Q: What is the target, and how does the starting design sit on it?

The target, a Gallibacterium tail protein or one domain of it: MTKVKTDNQKTVTLTTKIKRGENTITDIVINKPNVFALKGLKLVDVLNVDVDAITKLLPRVTSPALTEMEIKSLDIVDFTELATSVITFFIKPDQLETA

The starting minibinder: SDSVVDALEKLLSKNASGEDAKFLRKEIKKSEISETFVAFLFSLFKKSKDLKKAIKELRKLYATSVIAQAIARGDGDSDAFKRAKRLLKEAQ

Predicted complex (target, then binder):
């Protein structure tokens, strides 16, 4: 049981590390968004991958919490993986599976 | 606008496999992907260390977005939804 929990959390390993002083951030835990995480945002903008909406949502749902500046500086592979992981929380697992 | 979409298509043509570039070109032209998102992608593609991987991840994101939007609208049986599920399986 060494896997990160998948029901309410996903872990993303960055391809480009983030430095904060002496610390290096490599693994980001994404928490399932609740209603408060969406405050001031429209769900339709999040699901349509609006850049401003995703950039404002990710700080509210990441551990460690990323800043908007860090998100804007991400490699596109890392940004895309974070966005996909967040949006997937709005899809039930059985809706991805055929019977 | 068309000019941003054209610039992205040229960048993809120079830097990606024909199949991946063709997919993104078709989906960008057919979908309601915002011009702001396209312009942001263009700027990030110019900086990416691995464009082939970036394009693969963008296919996953696009497919995931279409699936999530269809579910939110209650359109879980649309042709777009079924195609996006297939594309997501193929991108994994």
């Amino acid at each position: 049981m060494t896997k990160v929990k998948t029901d309410n959390q996903k872990t993303v390993t960055l391809t480009t590390k983030i430095k904060r002083g002496e610390n290096t951030i490599t693994d980001i835990v994404i928490n399932k968004p609740n209603v408060f995480a969406l405050k001031g945002l429209k769900l339709v903008d999040v699901l349509n991958v609006d850049v401003d909406a995703i950039t404002k949502l990710l700080p509210r749902v990441t551990s460690p919490a990323l800043t908007e500046m860090e998100i804007k500086s991400l490699d596109i592979v890392d940004f895309t993986e974070l966005a996909t992981s967040v949006i997937t929380f709005f899809i039930k697992p059985d809706q991805l599976e055929t019977a | 606008s068309d000019s941003v979409v054209d610039a992205l298509e040229k960048l993809l043509s120079k830097n990606a496999s024909g199949e991946d570039a063709k997919f993104l070109r078709k989906e960008i032209k057919k979908s309601e992907i915002s011009e702001t998102f396209v312009a942001f992608l263009f700027s990030l593609f110019k900086k990416s260390k691995d464009l082939k991987k970036a394009i693969k991840e963008l296919r996953k994101l696009y497919a995931t977005s279409v699936i999530a939007q269809a579910i939110a609208r209650g359109d879980g049986d649309s042709d777009a939804f079924k195609r996006a599920k297939r594309l997501l399986k193929e991108a994994q």

A: Binder helix 3 lays F37 and F40 over the target's V49, V51 and F79, and L41, L44 and F45 against its I76. Binder helix 4 runs along the target from V77 to I91, with S65 hydrogen-bonding to the backbone of target L47. Helix 5 reaches target Q95 and L96. All structures and binding outcomes here are predictions from a modeled interface, not measurements.

Q: The first trial is K53R/L58V, in helix 4. What happens?

A: The predicted effect is positive, so this becomes the running best. R53 keeps lysine's contact with target V77 and adds a salt bridge to target E81, although binder E57 now lies near that like charge. V58, like the leucine, only grazes target T80. The bridge is a plausible cause, but neither mutation is tested alone.

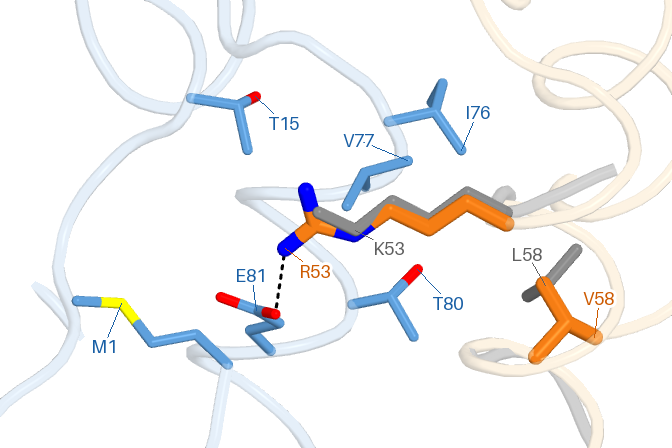
K53R/L58V near target I76, V77, T80 and E81, with old side chains gray, new ones orange and target residues blue. Here and below, any dashes link polar atoms that lie close in one sampled model; the text follows the consensus of the predictions, so the two can differ.

Q: What about K60M, in the same helix?

A: Predicted binding is weaker. Lysine rests against target T84, whereas methionine hardly reaches it, and binder E57 loses its contact with target T80. Lysine may better suit these polar threonines.

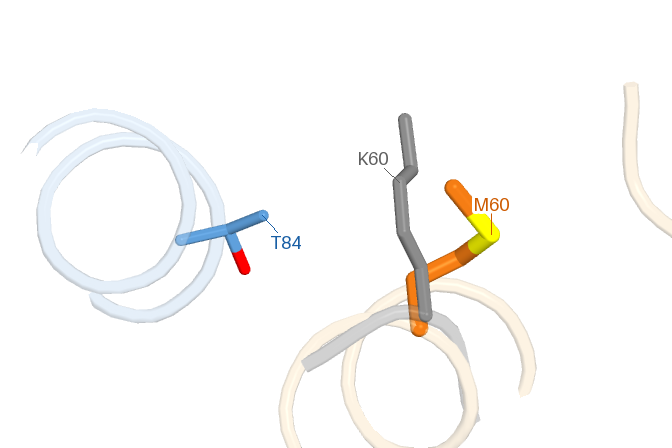
K60M beside target T84.

Q: And S65W/F81H?

A: The pair is predicted to be very damaging, and no reliable bound arrangement emerges. Tryptophan cannot reproduce serine's hydroxyl bond to the target L47 backbone and may be too bulky there. Binder F81 only brushes target Q95 beforehand, but its share of the loss is unknown.

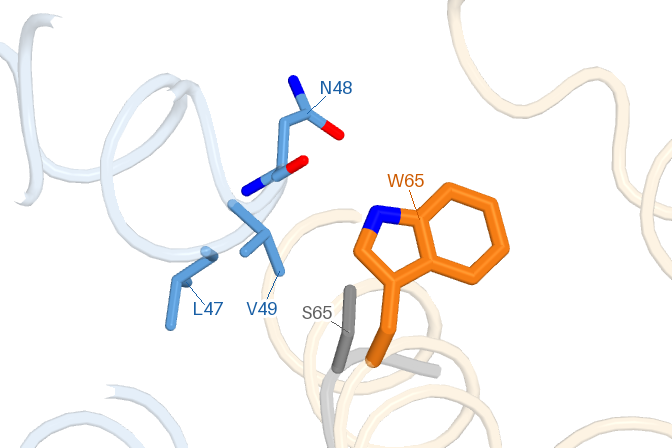
S65W with target L47, N48 and V49.

Q: How does R53E/L61V fare?

A: It is computed to be strongly unfavorable, with no dependable placement of the binder. Glutamate would face target E81 with a like charge instead of a salt bridge. Valine shortens a leucine that spans target V49, T80, A83 and T84. Either could be responsible.

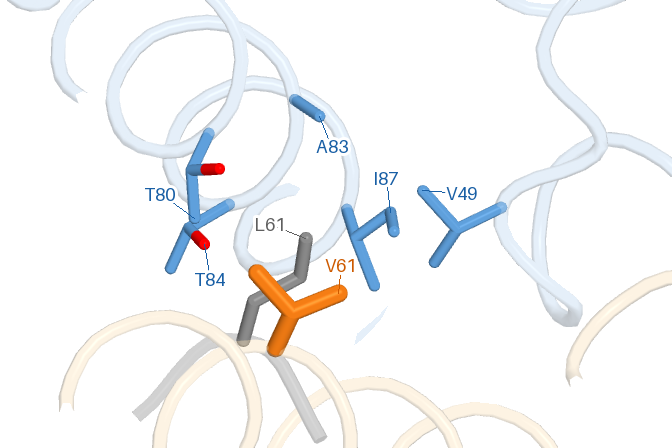
L61V among target V49, T80, A83, T84 and I87.

Q: What does L44N do in helix 3?

A: It is predicted to strengthen binding greatly and joins the running best. Asparagine touches target I76, as leucine does. The gains are elsewhere: binder loop residue S34 now lies against target N48, bonds with it backbone to backbone, and hydrogen-bonds to target D50. The binder may settle differently, though the local contact does not explain why.

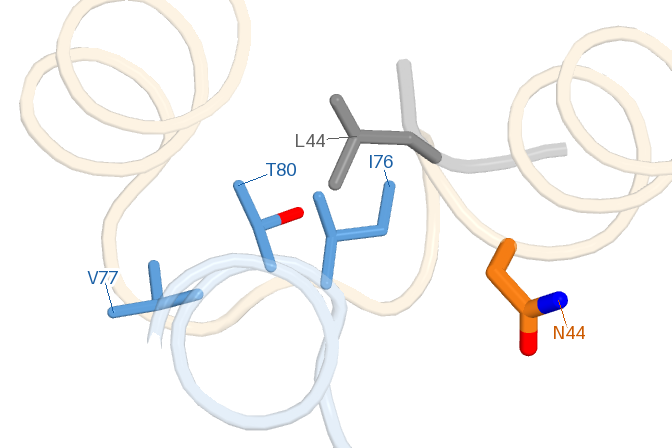
L44N near target I76, V77 and T80.

Q: Next is N44T/I71K.

A: Predicted binding is much weaker. T44 still meets target I76. In helix 4, isoleucine's packing against target I91 and Q95 gives way to lysine's glancing contacts with F90, I91, K92 and Q95, and binder S34 loses its hydrogen bonds. A charge may sit poorly by this partly hydrophobic patch, but threonine could also contribute.

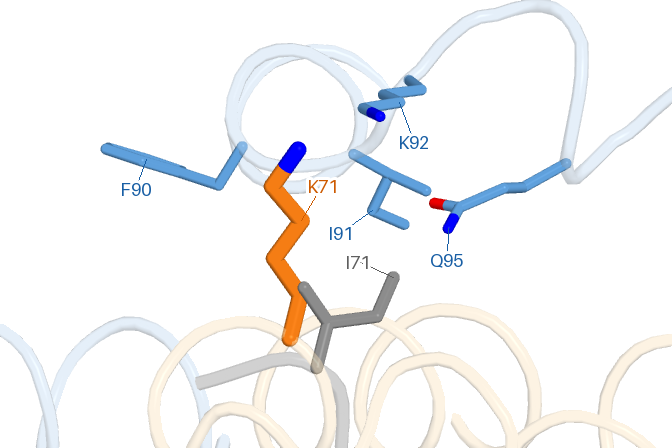
I71K with target F90, I91, K92 and Q95.

Q: And V58I?

A: It is predicted to be tolerated, with no real gain, so V58 stays. Valine skims target I76 and T80, while the larger isoleucine settles against I76. That extra packing appears to matter little.

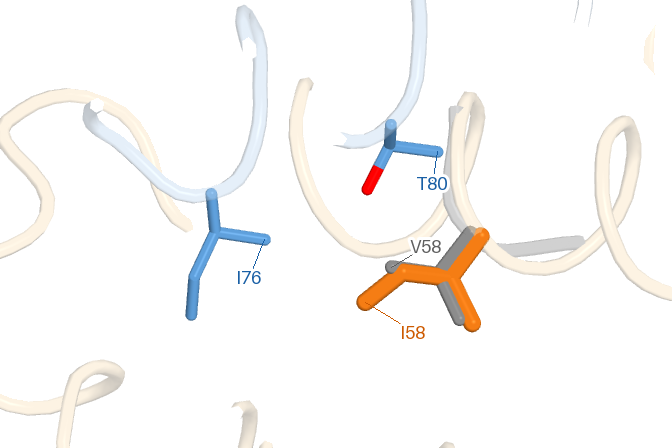
V58I beside target I76 and T80.

Q: What comes of A68P?

A: The predicted effect is strongly negative, and the model finds no trustworthy pose. Alanine nestles against target L47 and I91. Proline lacks the backbone amide hydrogen a helix needs, so it probably distorts helix 4 at a close contact.

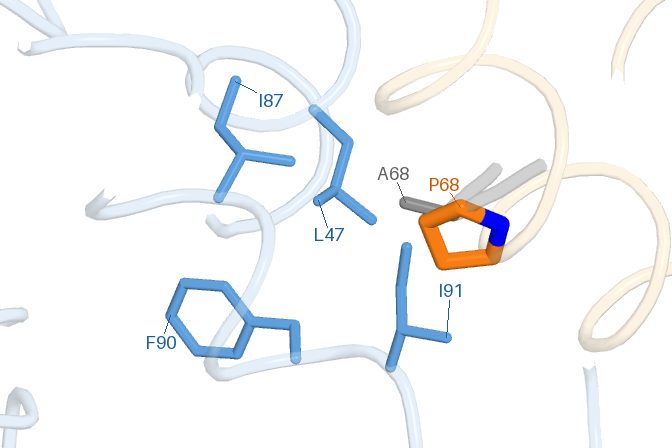
A68P with target L47, I87, F90 and I91.

Q: How about Q69S, one position along?

A: Predicted binding is about the same, and Q69 is kept. Glutamine leans on target L47 and N48. Serine instead hydrogen-bonds to N48, while binder S34 loses its packing there. The gain and losses may cancel.

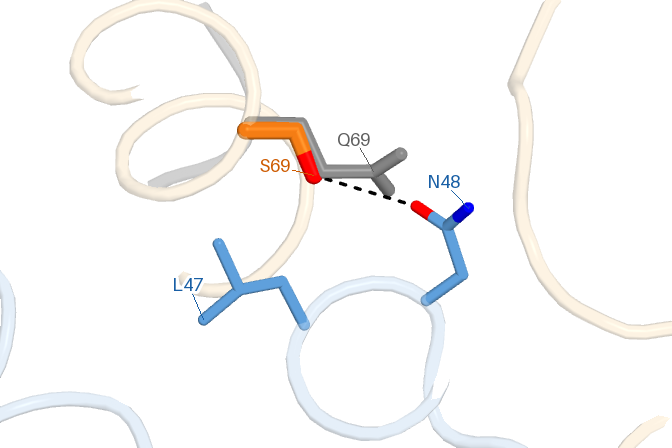
Q69S beside target L47 and N48.

Q: What happens with E57D/A68L?

A: The pair is predicted to weaken binding sharply, leaving the pose uncertain. Aspartate shortens the side chain that reaches target T80, and leucine adds bulk where alanine meets target L47 and I91. Crowding at 68 is plausible, though not isolated.

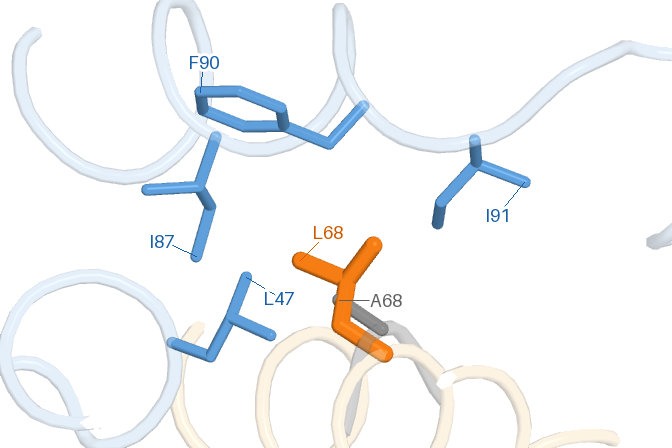
A68L with target L47, I87, F90 and I91.

Q: Back in helix 3, what does F37V do?

A: It is computed to be highly unfavorable. Phenylalanine covers target V49, V51 and F79, whereas valine makes no lasting contact. Binder S34 loses its bonds to target N48 and D50, although binder Q69 gains one to N48. Being hydrophobic seems insufficient here without the ring's reach.

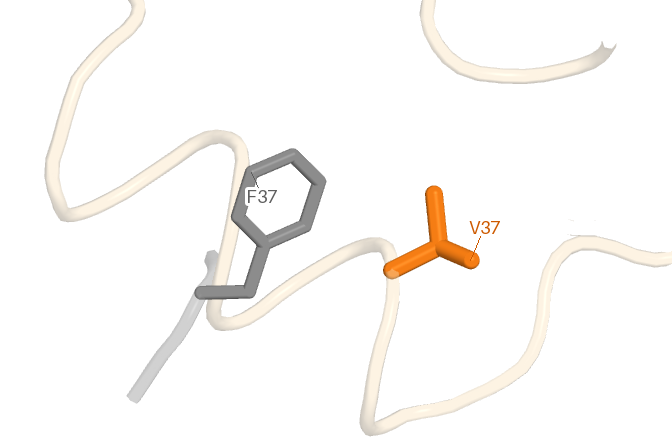
F37V, with the old binder laid onto the new pose and no target residue close enough to draw.

Q: And S34R, in the loop before that helix?

A: The predicted effect is negative. Serine's hydrogen bonds with target N48 and D50 vanish, and arginine merely brushes N48. Binder T36 also loses its hold on target D50 and V51, while binder Q69 gains a bond to N48. Arginine might seem a natural partner for D50, but the spot apparently favors something small.

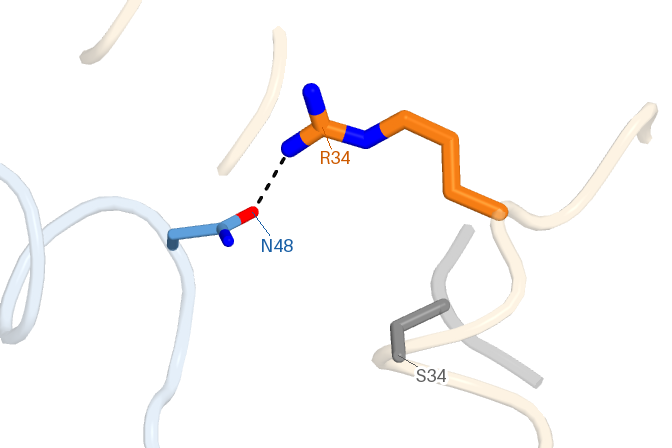
S34R near target N48, with the old binder laid onto the new pose.

Q: What about L41K/I71R?

A: Predicted binding is far weaker. Lysine scarcely meets target I76, where leucine sits firmly. Arginine keeps isoleucine's contact with target I91 but not Q95, and binder S34 again loses its hydrogen bonds. Both mutations put charge against hydrophobic surface, and either may be costly.

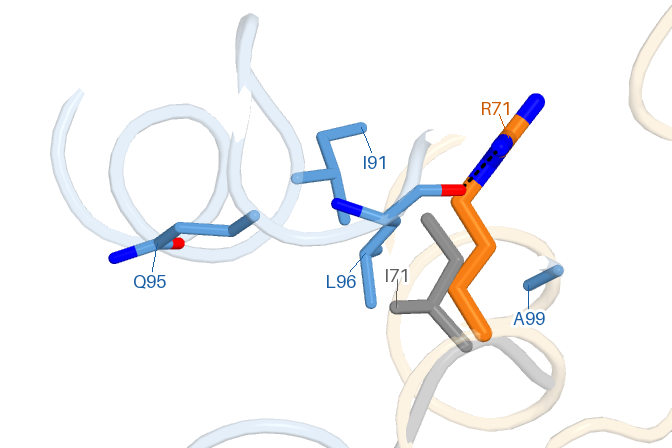
I71R with target I91, Q95, L96 and A99.

Q: What does I71L do?

A: The predicted effect is neutral, so I71 remains. Leucine lies against target I91 and Q95 just as isoleucine does, suggesting that the exact branching matters little.

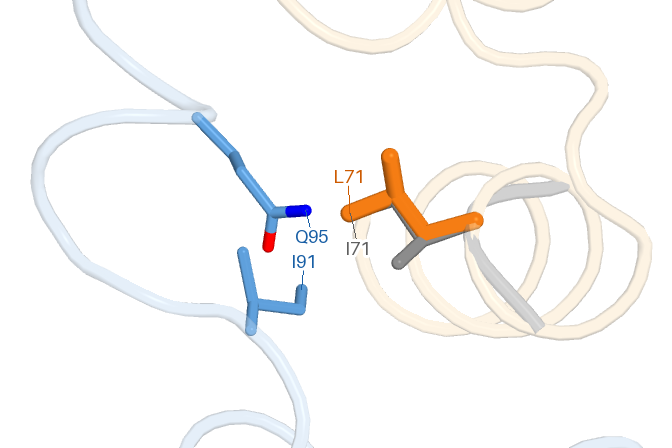
I71L beside target I91 and Q95.

Q: And I71E?

A: It is predicted to be severely damaging, with no credible docked position. Glutamate would bring a carboxylate to where isoleucine meets target I91 and Q95, and burying charge is costly. Together with the lysine, arginine and leucine variants, this suggests that position 71 prefers an uncharged, hydrophobic side chain.

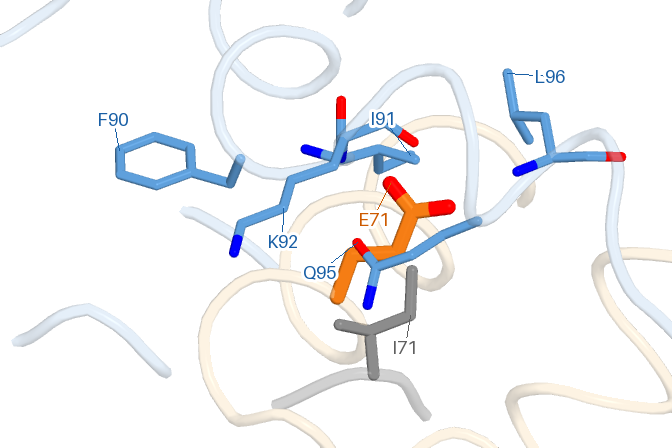
I71E laid onto the earlier design's pose, near target F90, I91, K92, Q95 and L96.

Q: How does L88R, in helix 5, fare?

A: It is predicted to be advantageous and is carried into the running best. Leucine only grazes target L96, and arginine touches target T88 and L96 just as lightly. Elsewhere, binder F81 gains contact with target Q95, and binder E57 with target E81. Binder K85 moves its hydrogen bond from the backbone of target T98 to that of E97. The benefit may be indirect, since arginine's own contacts hardly explain it.

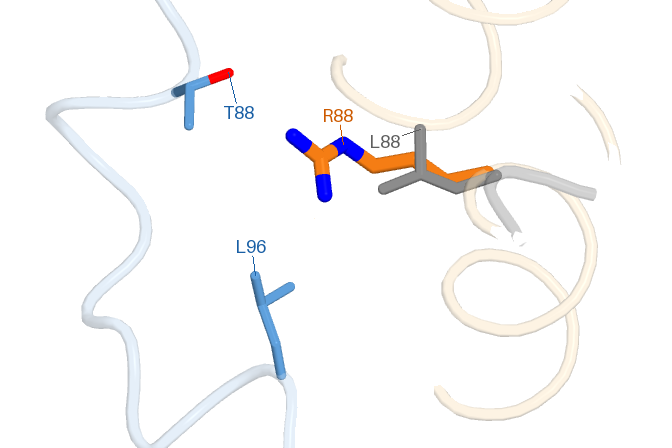
L88R near target T88 and L96.

Q: Next is F37S/Q69R.

A: The pair is predicted to weaken binding greatly. S37 touches target V51 and hydrogen-bonds to its backbone, but gives up phenylalanine's contacts with V49 and F79. R69 keeps glutamine's contacts with target L47 and N48 and adds a bond to N48, while binder S34 loses its backbone bond there. Given F37V, the missing ring is the likelier cause.

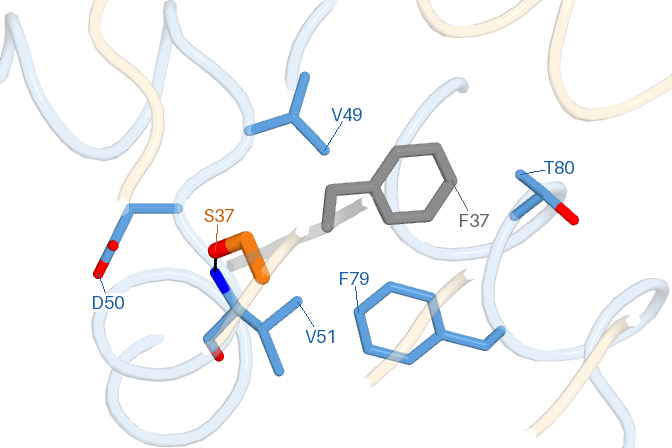
F37S with target V49, D50, V51, F79 and T80.

Q: What comes of I33M/A70Y?

A: It is computed to be unfavorable. In the binder loop, isoleucine's faint contact with target N48 becomes methionine's packing against V49. Position 70 has no consistent target contact before or after. Binder S48 gains a hydrogen bond to target D75, and binder F81 leaves target Q95. These shifts do not clearly explain the loss.

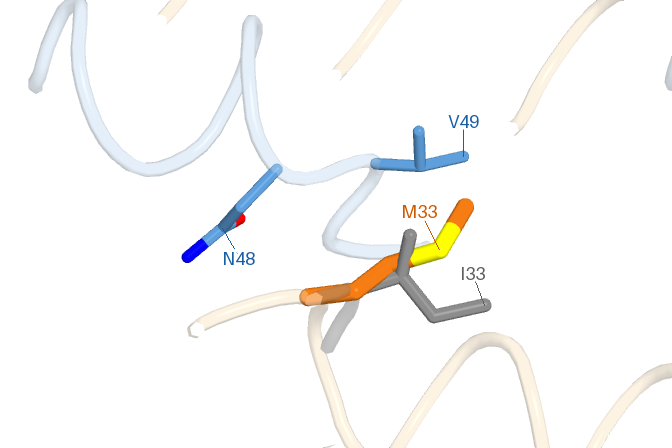
I33M near target N48 and V49.

Q: And L12F/S65A?

A: Predicted binding is weaker. Position 12, in helix 1, holds no contact with the target either way. Alanine loses serine's bond to the target L47 backbone and only skims L47, V49 and I87. Binder Q69 gains hydrogen bonds to target L47 and N48, and binder E32 to N48, apparently without compensating. The missing hydroxyl is a reasonable suspect, though L12F could affect the fold.

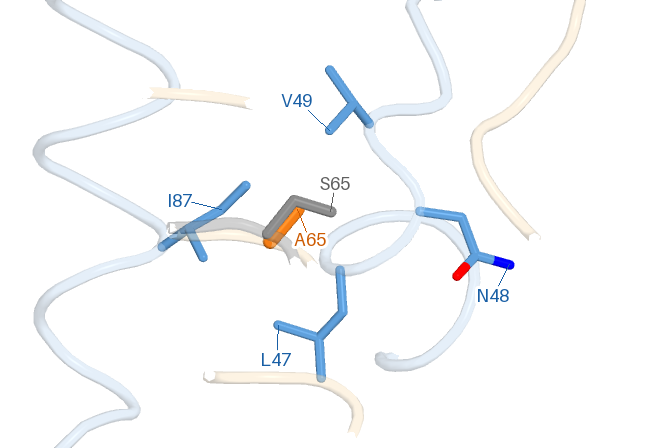
S65A with target L47, N48, V49 and I87.

Q: Which design comes out best overall?

A: The one carrying L44N/K53R/L58V/L88R, whose predicted binding is much stronger than the starting design's and whose interface is modeled with confidence.

Its sequence is: SDSVVDALEKLLSKNASGEDAKFLRKEIKKSEISETFVAFLFSNFKKSKDLKRAIKEVRKLYATSVIAQAIARGDGDSDAFKRAKRLRKEAQ

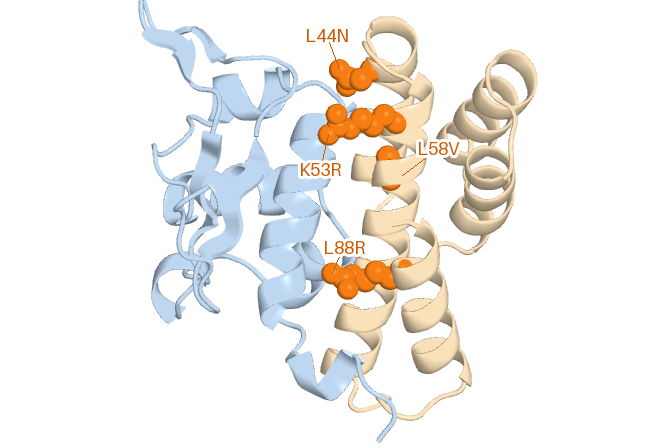
The final complex, with the target pale blue, the binder pale orange and side chains that differ from the start as orange spheres.

Q: What does this target want from a binder?

A: The predictions favor hydrophobic packing bordered by well-placed polar groups. On the binder, they favor a large ring at 37 over target V49, V51 and F79, and isoleucine or leucine at 71 against target I91. Binder F40, L41 and L61 line the surface from target V49 and V51 to I76 and T84, though none is changed alone. Position 68 appears to need a small, helix-friendly residue beside target L47 and I91.

Among the binder's polar positions, the predictions favor S34 and T36 bonding to the target's N48 to V51 stretch, lysine at 60 by target T84, and probably S65 at the target L47 backbone and R53 opposite target E81. Asparagine at 44 and arginine at 88 are each favored over leucine, seemingly for indirect reasons. Positions 58 and 69 allow some variation.

They disfavor shrinking F37, charge at 71, arginine at 34 and proline at 68. Bulk at 65 or 68 is also suspect, on the evidence of paired mutations.